Interviewer: The target is a bacterial acylphosphatase: MSRIMARVSGIVQGVGFRYFVIRKATAYGLRGYVRNCFDGDVEVEAEGDKLMLEQLIEDLGRGPICAKVKNVETEWFDDEKGYRTFTLET

The starting nanobody, numbered sequentially, is: QVQLVESGGGLVQAGDSLTLSCAASGRTDSIKAMGWFRQHPGKEREFVASILLSLPVTYYADSVKGRFTISRDDVKNMVYLQMNSLKPEDTAVYYCAAWLSISLSPVTTDADYWGQGTQVTVSS

In silico complex, binder last:
Amino acid sequence: MSRIMARVSGIVQGVGFRYFVIRKATAYGLRGYVRNCFDGDVEVEAEGDKLMLEQLIEDLGRGPICAKVKNVETEWFDDEKGYRTFTLET
Amino acid sequence: QVQLVESGGGLVQAGDSLTLSCAASGRTDSIKAMGWFRQHPGKEREFVASILLSLPVTYYADSVKGRFTISRDDVKNMVYLQMNSLKPEDTAVYYCAAWLSISLSPVTTDADYWGQGTQVTVSS
């Protein structure tokens, strides 16, 4: 089991990005959160199966139709924090 | 078949910066990701950083996060590693790597192609 922290930059707030992330993460059985950052970035922490995490990262790089993703900076961890669900943070 | 050629290595002082470059040639249309590994004397190669070529996704090893930046130039088929705040512990042979799949593990030795390596030496 693995965990990632991802920081997504670009035109990524106000374009349905957090809903897009929740939908993908839930479908993949991942746990964690997505939130908007003050600087206009989106932050995602997700834990679960490594292959599903890789798929989520790929989806973050694409984004929903209205988004323009400039960069997804990702860090991998070998542990889990123990999230029970995947949630939207405000 | 793909050829990878690194450049930009050298001898520097602790705290200095260096930029490594990797030029890809040959059948580059099949490459999905490029990145960097390094090998310290007597140790296994370790992952440093990688970047997807079709998506704006980057990965970093924990030991270099915040100091190293990977970037690419799609027009030139070049990948760069900007190394700032270099430490003696960064002394290693740095290898360019390429993958034919987008399934990236930050700790992998199964890249499909490797460069010959460039020496980076950081003196204190």
């Amino acid at each position: 089991m693995s965990r990632i922290m991802a920081r997504v930059s670009g035109i990524v707030q106000g374009v349905g990005f957090r809903y897009f992330v929740i939908r993908k993460a839930t479908a993949y059985g991942l746990r964690g959160y997505v939130r908007n950052c003050f600087d206009g970035d989106v932050e995602v922490e997700a834990e679960g199966d490594k292959l599903m995490l890789e798929q989520l990262i790929e989806d973050l790089g694409r984004g929903p139709i209205c988004a323009k993703v400039k960069n997804v900076e990702t860090e991998w961890f070998d542990d889990e924090k123990g999230y029970r669900t995947f949630t939207l943070e405000t | 078949q793909v050829q990878l050629v690194e450049s930009g290595g050298g001898l520097v002082q602790a705290g200095d910066s260096l930029t490594l470059s990797c030029a890809a040639s040959g059948r580059t249309d099949s490459i999905k990701a490029m990145g960097w590994f390094r090998q310290h004397p007597g140790k296994e190669r370790e992952f440093v950083a990688s970047i997807l070529l079709s998506l704006p996704v980057t990965y970093y090893a924990d030991s270099v996060k915040g100091r190293f930046t990977i970037s690419r130039d799609d027009v030139k088929n070049m990948v760069y590693l900007q190394m700032n705040s270099l430490k003696p512990e960064d002394t290693a042979v740095y290898y360019c790597a390429a993958w034919l799949s987008i399934s990236l593990s930050p700790v992998t030795t199964d890249a499909d192609y490797w460069g010959q390596g460039t020496q980076v030496t950081v003196s204190s």

Designer: Every structure and effect described here is a computed prediction rather than a measurement.

Interviewer: Does Pro56→Val + Leu104→Arg hurt the nanobody's binding?

Designer: Yes, it hurts predicted binding. The mutations remove a rigid proline from CDR2 and add a charge to CDR3. Neither design is reliably placed on the target, so contacts cannot explain the loss. The starting design remains our reference.

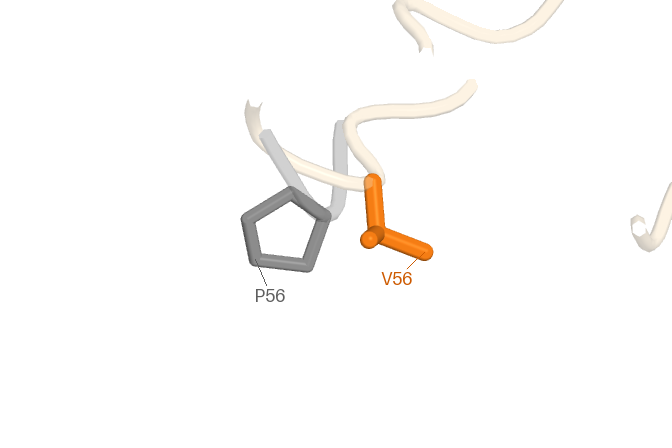
Pro56→Val, with the old binder overlaid on the new pose: old side chain gray, new orange, and target residues, blue elsewhere, too distant to appear. Each close-up shows one of several predicted models, with close polar atoms joined by dashes; the discussion ignores those that don't recur across predictions.

Interviewer: What's the binding verdict on Thr58→Lys + Ser105→Gln?

Designer: Indifferent: no real change is predicted. With longer polar side chains in CDR2 and CDR3, the candidate still finds no convincing position, and neither mutation is kept.

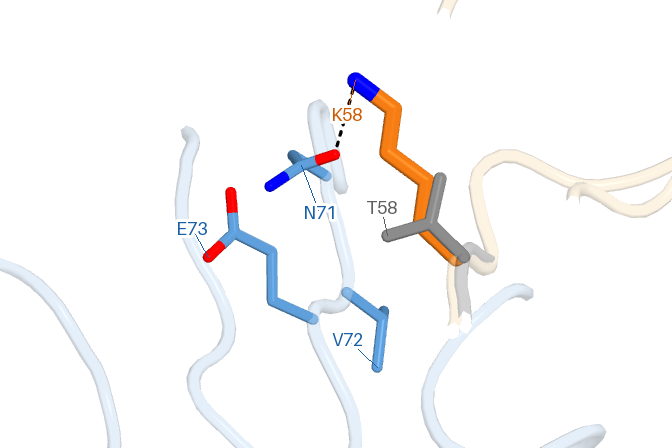
Thr58→Lys beside target Asn71, Val72 and Glu73.

Interviewer: Evaluate Val57→Ile + Leu104→Tyr: better binder, worse binder, or equivalent?

Designer: A better predicted binder, and the new reference. A defined pose appears, with binder Ile57 in CDR2 nestled against the target's helical Ile57 and Gly61 and its strand residue Val72. Binder Tyr104 lies against target Glu54 and Glu58. Isoleucine's extra carbon may fill the hydrophobic space between helix and strand, though neither mutation can be credited alone.

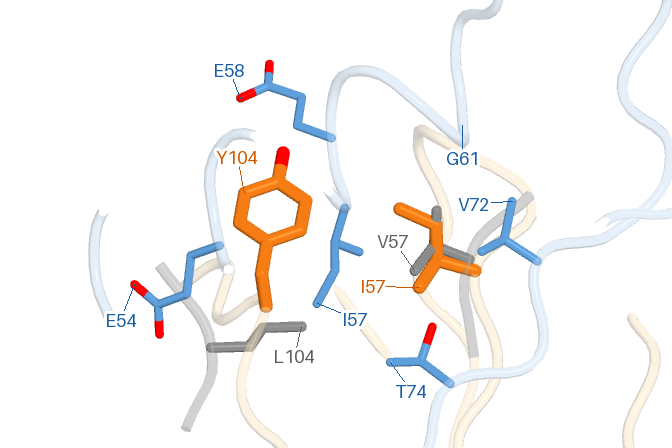
Val57→Ile + Leu104→Tyr among target Glu54, Ile57, Glu58, Gly61 and Val72.

Interviewer: Does adding Thr58→Lys hurt binding?

Designer: No, it helps greatly in the prediction, and becomes part of the reference. Binder residue 58 keeps its backbone hydrogen bonds to target Val72 and Thr74, while a hydrogen bond to target Asn71 gives way to packing. Binder Tyr104 shifts from target Glu54 to Leu51, and binder Leu55 and Pro56 ease off the helix. Lysine's length and charge may suit this strand, which carries acidic Glu73, but no salt bridge is modelled for it. It brought no gain earlier alongside Ser105→Gln, so context seems to matter.

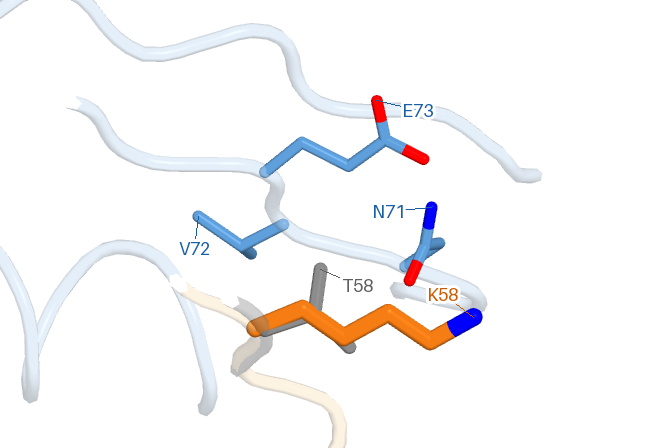
Thr58→Lys alongside target Asn71, Val72 and Glu73.

Interviewer: What's the verdict on Tyr59→Trp + Tyr104→Arg?

Designer: Unfavorable: much weaker predicted binding. Binder Tyr59, in CDR2, fits against target Ile57, Thr74 and Trp76, whereas tryptophan retains only Thr74. Binder Arg104 loses target Leu51 and merely grazes Glu54, and binder Lys65 stops packing against target Glu75. The larger ring may fit poorly, but either mutation could be responsible. The reference stands.

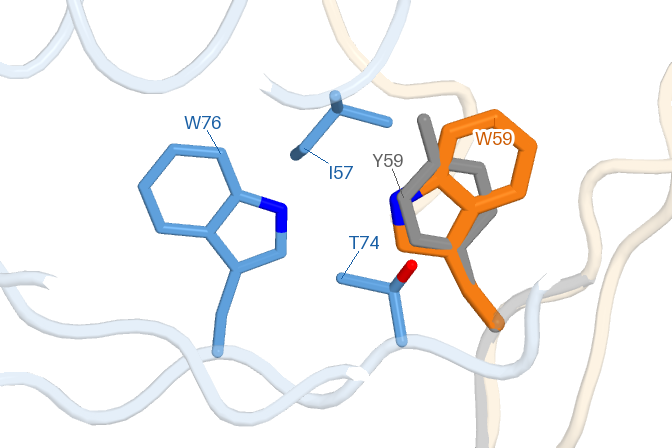
Tyr59→Trp with target Ile57, Thr74 and Trp76.

Interviewer: Is Pro56→Leu better, worse, or equivalent?

Designer: A far worse binder, by prediction. Binder Pro56 rests against target Val69 and Lys70 and makes a backbone hydrogen bond to Val72. With leucine, no reliable pose remains. Proline's ring probably holds CDR2 in a shape suited to pairing with the target strand, something hydrophobicity alone cannot supply.

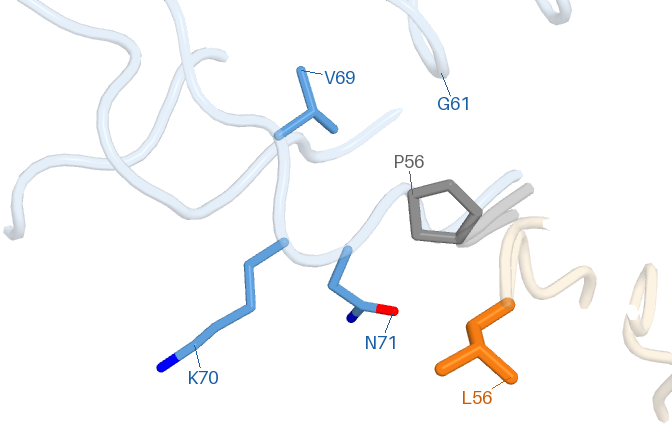
Pro56→Leu overlaid on the reference pose, near target Gly61, Val69, Lys70 and Asn71.

Interviewer: Does Tyr59→Gln hurt binding?

Designer: Yes, predicted binding falls sharply. Glutamine trades the ring's packing against target Ile57, Thr74 and Trp76 for a hydrogen bond to Trp76. Binder Tyr60 gains a backbone bond to that tryptophan, but binder Ser105 loses its hold on it, and binder Lys58 loses its packing with target Asn71. The new polar bonds apparently cannot repay those losses.

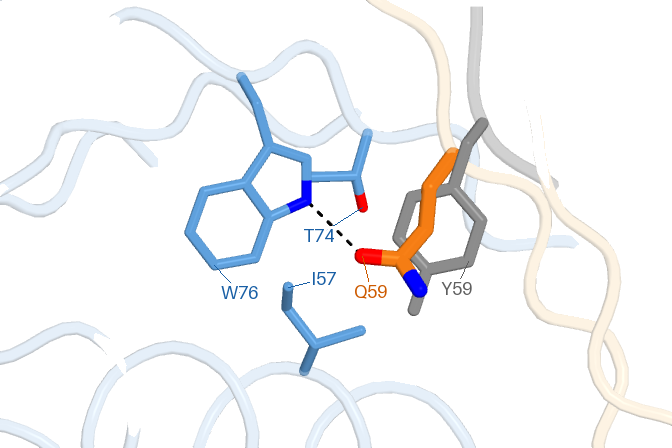
Tyr59→Gln beside target Ile57, Thr74 and Trp76.

Interviewer: What's the verdict on Pro56→Ile + Tyr104→Arg?

Designer: Unfavorable: binding is expected to be far weaker. The binder gives up the proline beside target Val69 and Lys70 and the tyrosine against target Leu51, and its placement becomes uncertain. That fits a need for proline, although the arginine may contribute.

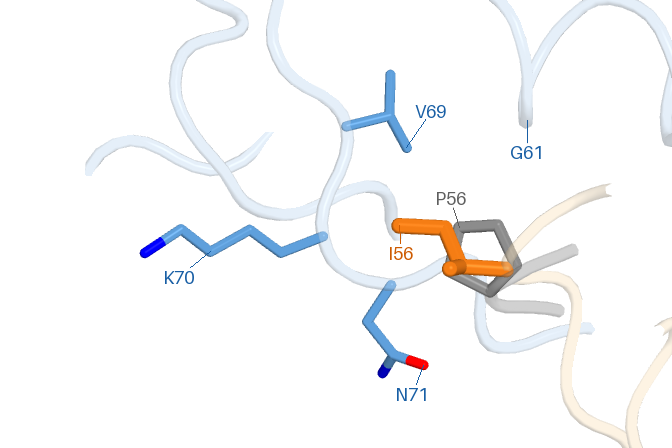
Pro56→Ile near target Gly61, Val69, Lys70 and Asn71.

Interviewer: Evaluate Pro56→Ile + Tyr59→Glu: better, worse, or equivalent?

Designer: Much worse as modelled, with no dependable pose. Besides removing the proline, this candidate puts a negative charge where the binder's aromatic ring met target Ile57 and Trp76. Burying a carboxylate there would probably be costly, but the two effects cannot be separated.

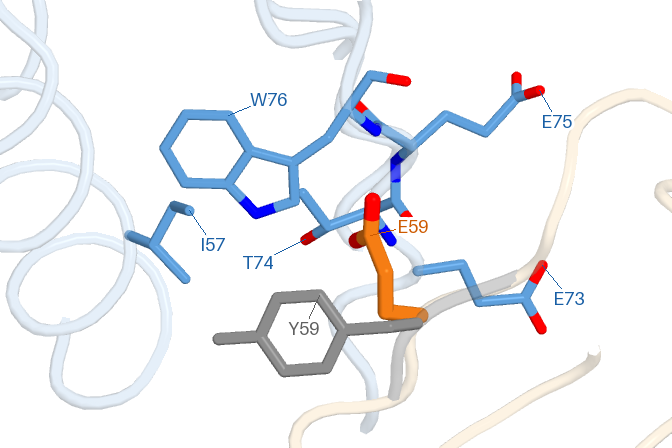
Tyr59→Glu overlaid on the reference pose, with target Ile57, Thr74 and Trp76.

Interviewer: Does Ser105→Arg hurt binding?

Designer: Yes, severely, according to the prediction. Binder Ser105, in CDR3, hydrogen-bonds to target Glu54 and Trp76 and sits snugly against the tryptophan, linking helix and strand. Arginine loses those contacts and lies against target Lys50, positive beside positive. Bulk and repulsion plausibly both count, and renewed packing of binder Leu55 against target Glu58 does not compensate.

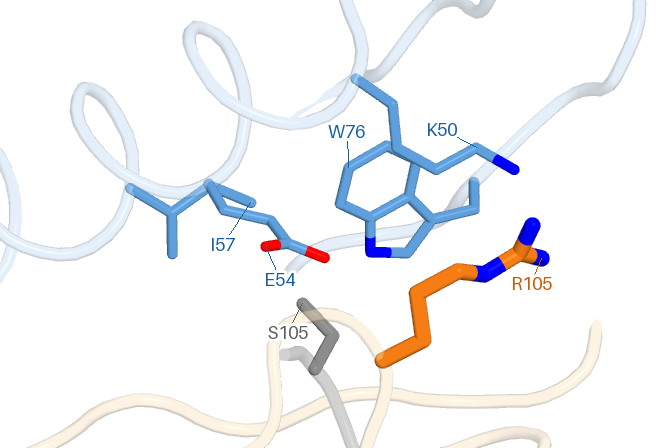
Ser105→Arg among target Lys50, Glu54, Ile57 and Trp76.

Interviewer: What's the binding verdict on Tyr59→Leu + Ser105→Val?

Designer: Unfavorable: far weaker computed binding. Leucine retains the tyrosine's packing partners, and valine touches target Glu54 and Trp76, but the serine's hydrogen bonds disappear. Binder Lys58 and Tyr104 also lose their packing, while binder Tyr60 gains a backbone bond to target Trp76. The missing serine hydroxyl is a reasonable suspect, though this pair does not isolate it.

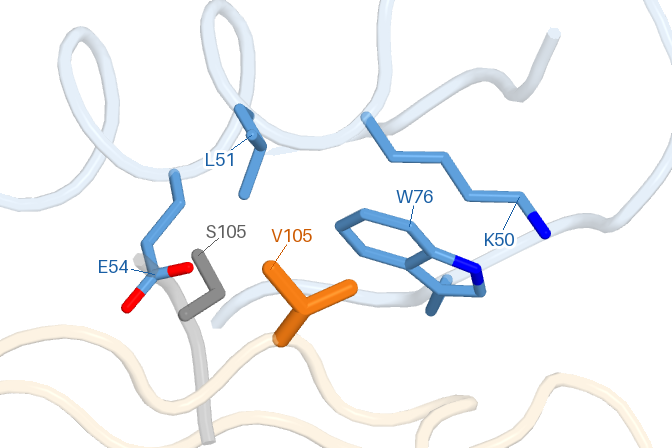
Ser105→Val, with the old binder overlaid on the new pose, near target Lys50, Leu51, Glu54 and Trp76.

Interviewer: Is Leu55→Phe + Ile57→Val better, worse, or equivalent?

Designer: A much worse predicted binder, without a settled pose. Binder Leu55, in CDR2, only brushes target Glu58, Gly61 and Arg62, and phenylalanine adds bulk there. Valine restores the shorter starting side chain facing target Ile57, Gly61 and Val72. Crowding at one site or a gap at the other could explain it.

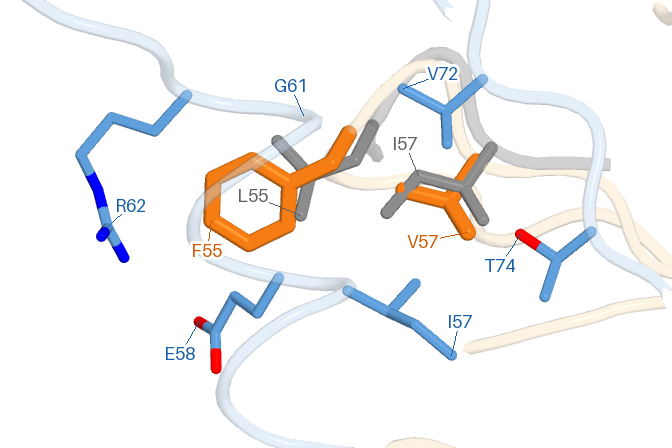
Leu55→Phe + Ile57→Val with target Ile57, Glu58, Gly61, Arg62 and Val72.

Interviewer: Does Tyr104→Met + Val107→Gln hurt binding?

Designer: Yes, the predicted loss is large. Methionine lies against target Glu54 and Glu58 instead of Leu51. Binder Val107, in CDR3, presses against target Trp76, which glutamine scarcely touches. The binder's unchanged Ser105 also loses its backbone hydrogen bond to target Glu54 and its bond to Trp76, suggesting that its neighbors help position it.

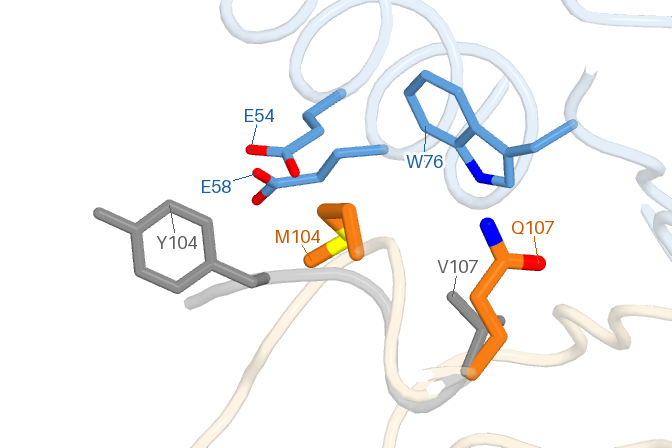
Tyr104→Met + Val107→Gln, with the old binder overlaid on the new pose, beside target Glu54, Glu58 and Trp76.

Interviewer: What's the verdict on Ser105→Asn?

Designer: Unfavorable: modelled binding is much weaker. Asparagine can form hydrogen bonds, yet the candidate has no trustworthy pose. Taken with arginine and valine, this suggests that the space between target Glu54 and Trp76 needs a side chain that is both polar and very small.

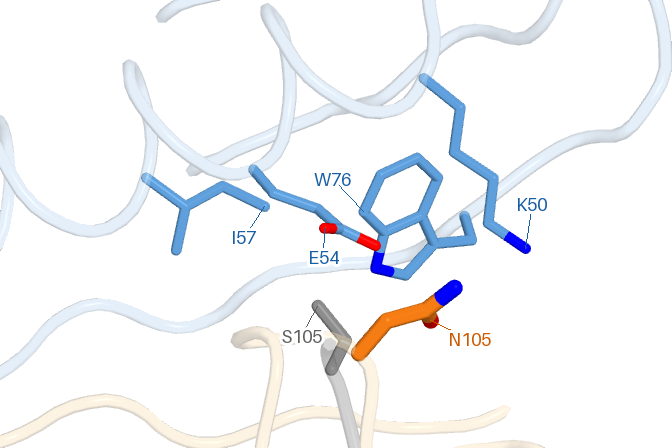
Ser105→Asn near target Lys50, Glu54, Ile57 and Trp76.

Interviewer: Evaluate Tyr104→His: better, worse, or equivalent?

Designer: Equivalent in predicted binding, so the reference keeps tyrosine. Histidine gives up target Leu51 and only skims Glu54, and binder Lys65 loses its packing against target Glu75. Those contacts therefore look dispensable, at least while another flat ring occupies binder position 104.

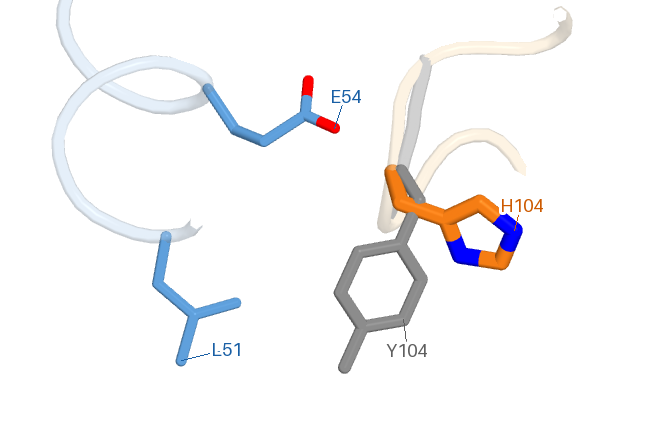
Tyr104→His beside target Leu51 and Glu54.

Interviewer: Does Leu55→Val hurt binding?

Designer: Yes, predicted binding drops steeply, and the pose becomes uncertain. The leucine's faint contacts with target Glu58, Gly61 and Arg62 do not explain so large an effect. Valine branches closer to the backbone and might alter the shape of CDR2.

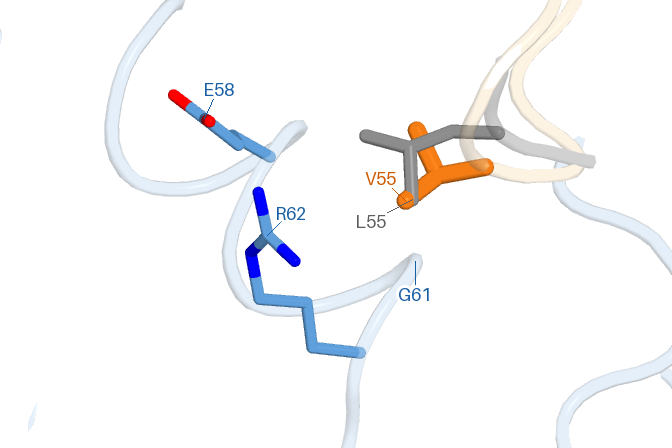
Leu55→Val near target Glu58, Gly61 and Arg62.

Interviewer: What's the binding verdict on Tyr59→Pro?

Designer: Unfavorable: far weaker binding is expected. Proline abandons target Ile57 and Trp76 and hardly reaches Thr74. Target Trp76 also loses its hydrogen bond with binder Ser105 and its packing with binder Val107. Rearranged contacts at binder Pro56, Lys58 and Tyr104 bring no rescue. The tyrosine ring may help organize the whole patch around that tryptophan.

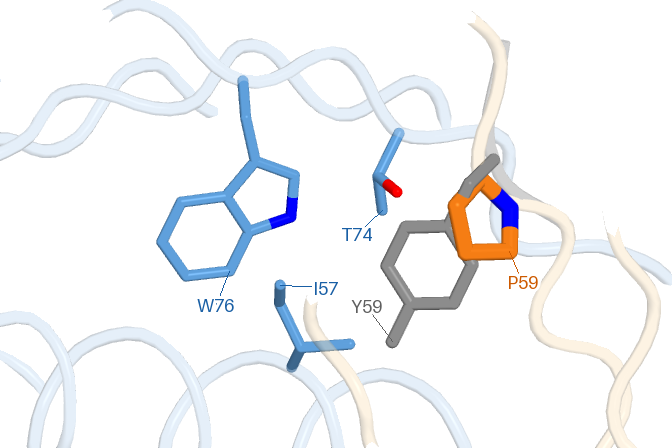
Tyr59→Pro with target Ile57, Thr74 and Trp76.

Interviewer: Is Tyr104→Arg + Val107→Asp better, worse, or equivalent?

Designer: Far worse in the prediction, with no clear placement. Charged side chains replace the binder residues that met target Leu51 and Trp76. Aspartate seems a poor substitute for valine against an aromatic surface, but every candidate carrying Arg104 has also lost ground, always with another mutation, so the cause is unresolved.

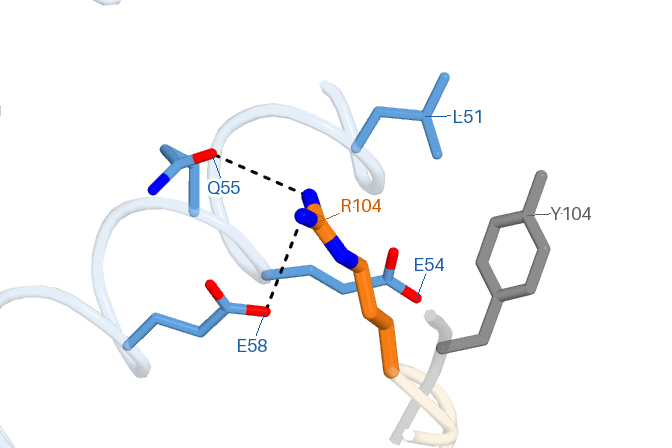
Tyr104→Arg among target Leu51, Glu54, Gln55 and Glu58.

Interviewer: Does Ile57→Leu + Tyr59→Asp hurt binding?

Designer: Yes, it greatly weakens predicted binding and leaves no credible pose. Leucine changes the branching against target Ile57, Gly61 and Val72, while aspartate replaces the ring beside target Trp76 with a short, charged group. Earlier results at binder position 59 suggest that losing the ring could suffice, leaving leucine's effect unknown.

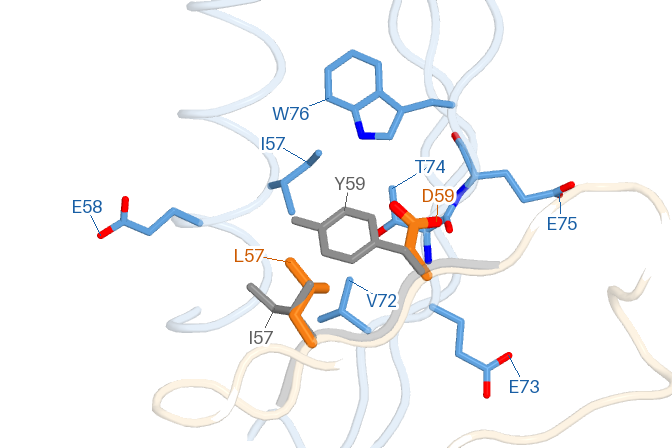
Ile57→Leu + Tyr59→Asp overlaid on the reference pose, with target Ile57, Val72, Thr74 and Trp76.

Interviewer: Which design is best overall?

Designer: The one carrying Val57→Ile + Thr58→Lys + Leu104→Tyr. It has a confidently modelled interface and far better predicted binding than the start: QVQLVESGGGLVQAGDSLTLSCAASGRTDSIKAMGWFRQHPGKEREFVASILLSLPIKYYADSVKGRFTISRDDVKNMVYLQMNSLKPEDTAVYYCAAWLSISYSPVTTDADYWGQGTQVTVSS

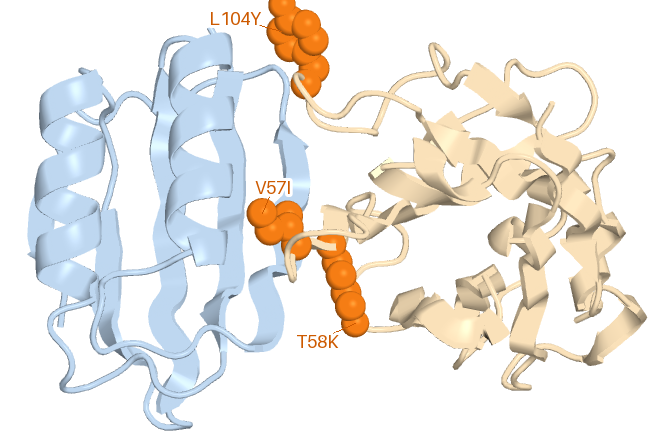
The whole final complex, target pale blue and binder pale orange, with side chains that differ from the start as orange spheres.

Interviewer: What does this target want from a binder?

Designer: The predictions favor backbone pairing with the target strand at Val72 and Thr74, supplied by binder Pro56, Lys58 and the framework's Tyr60. Along that stretch of the binder, they favor rigid proline at 56, lysine over threonine at 58, and hydrophobic packing from Ile57 and Tyr59 across the target's helix and strand. Nearby, binder Lys65 forms a salt bridge with target Glu75.

In CDR3, they favor small, polar Ser105 linking target Glu54 and Trp76, with nonpolar binder Val107 against that tryptophan. Binder position 104 accepts tyrosine or histidine.

They argue against replacing the binder's Pro56 or Tyr59 or enlarging its Ser105, and less conclusively against arginine at 104 or polar residues at 107. They also favor keeping binder Leu55, however lightly it touches the target.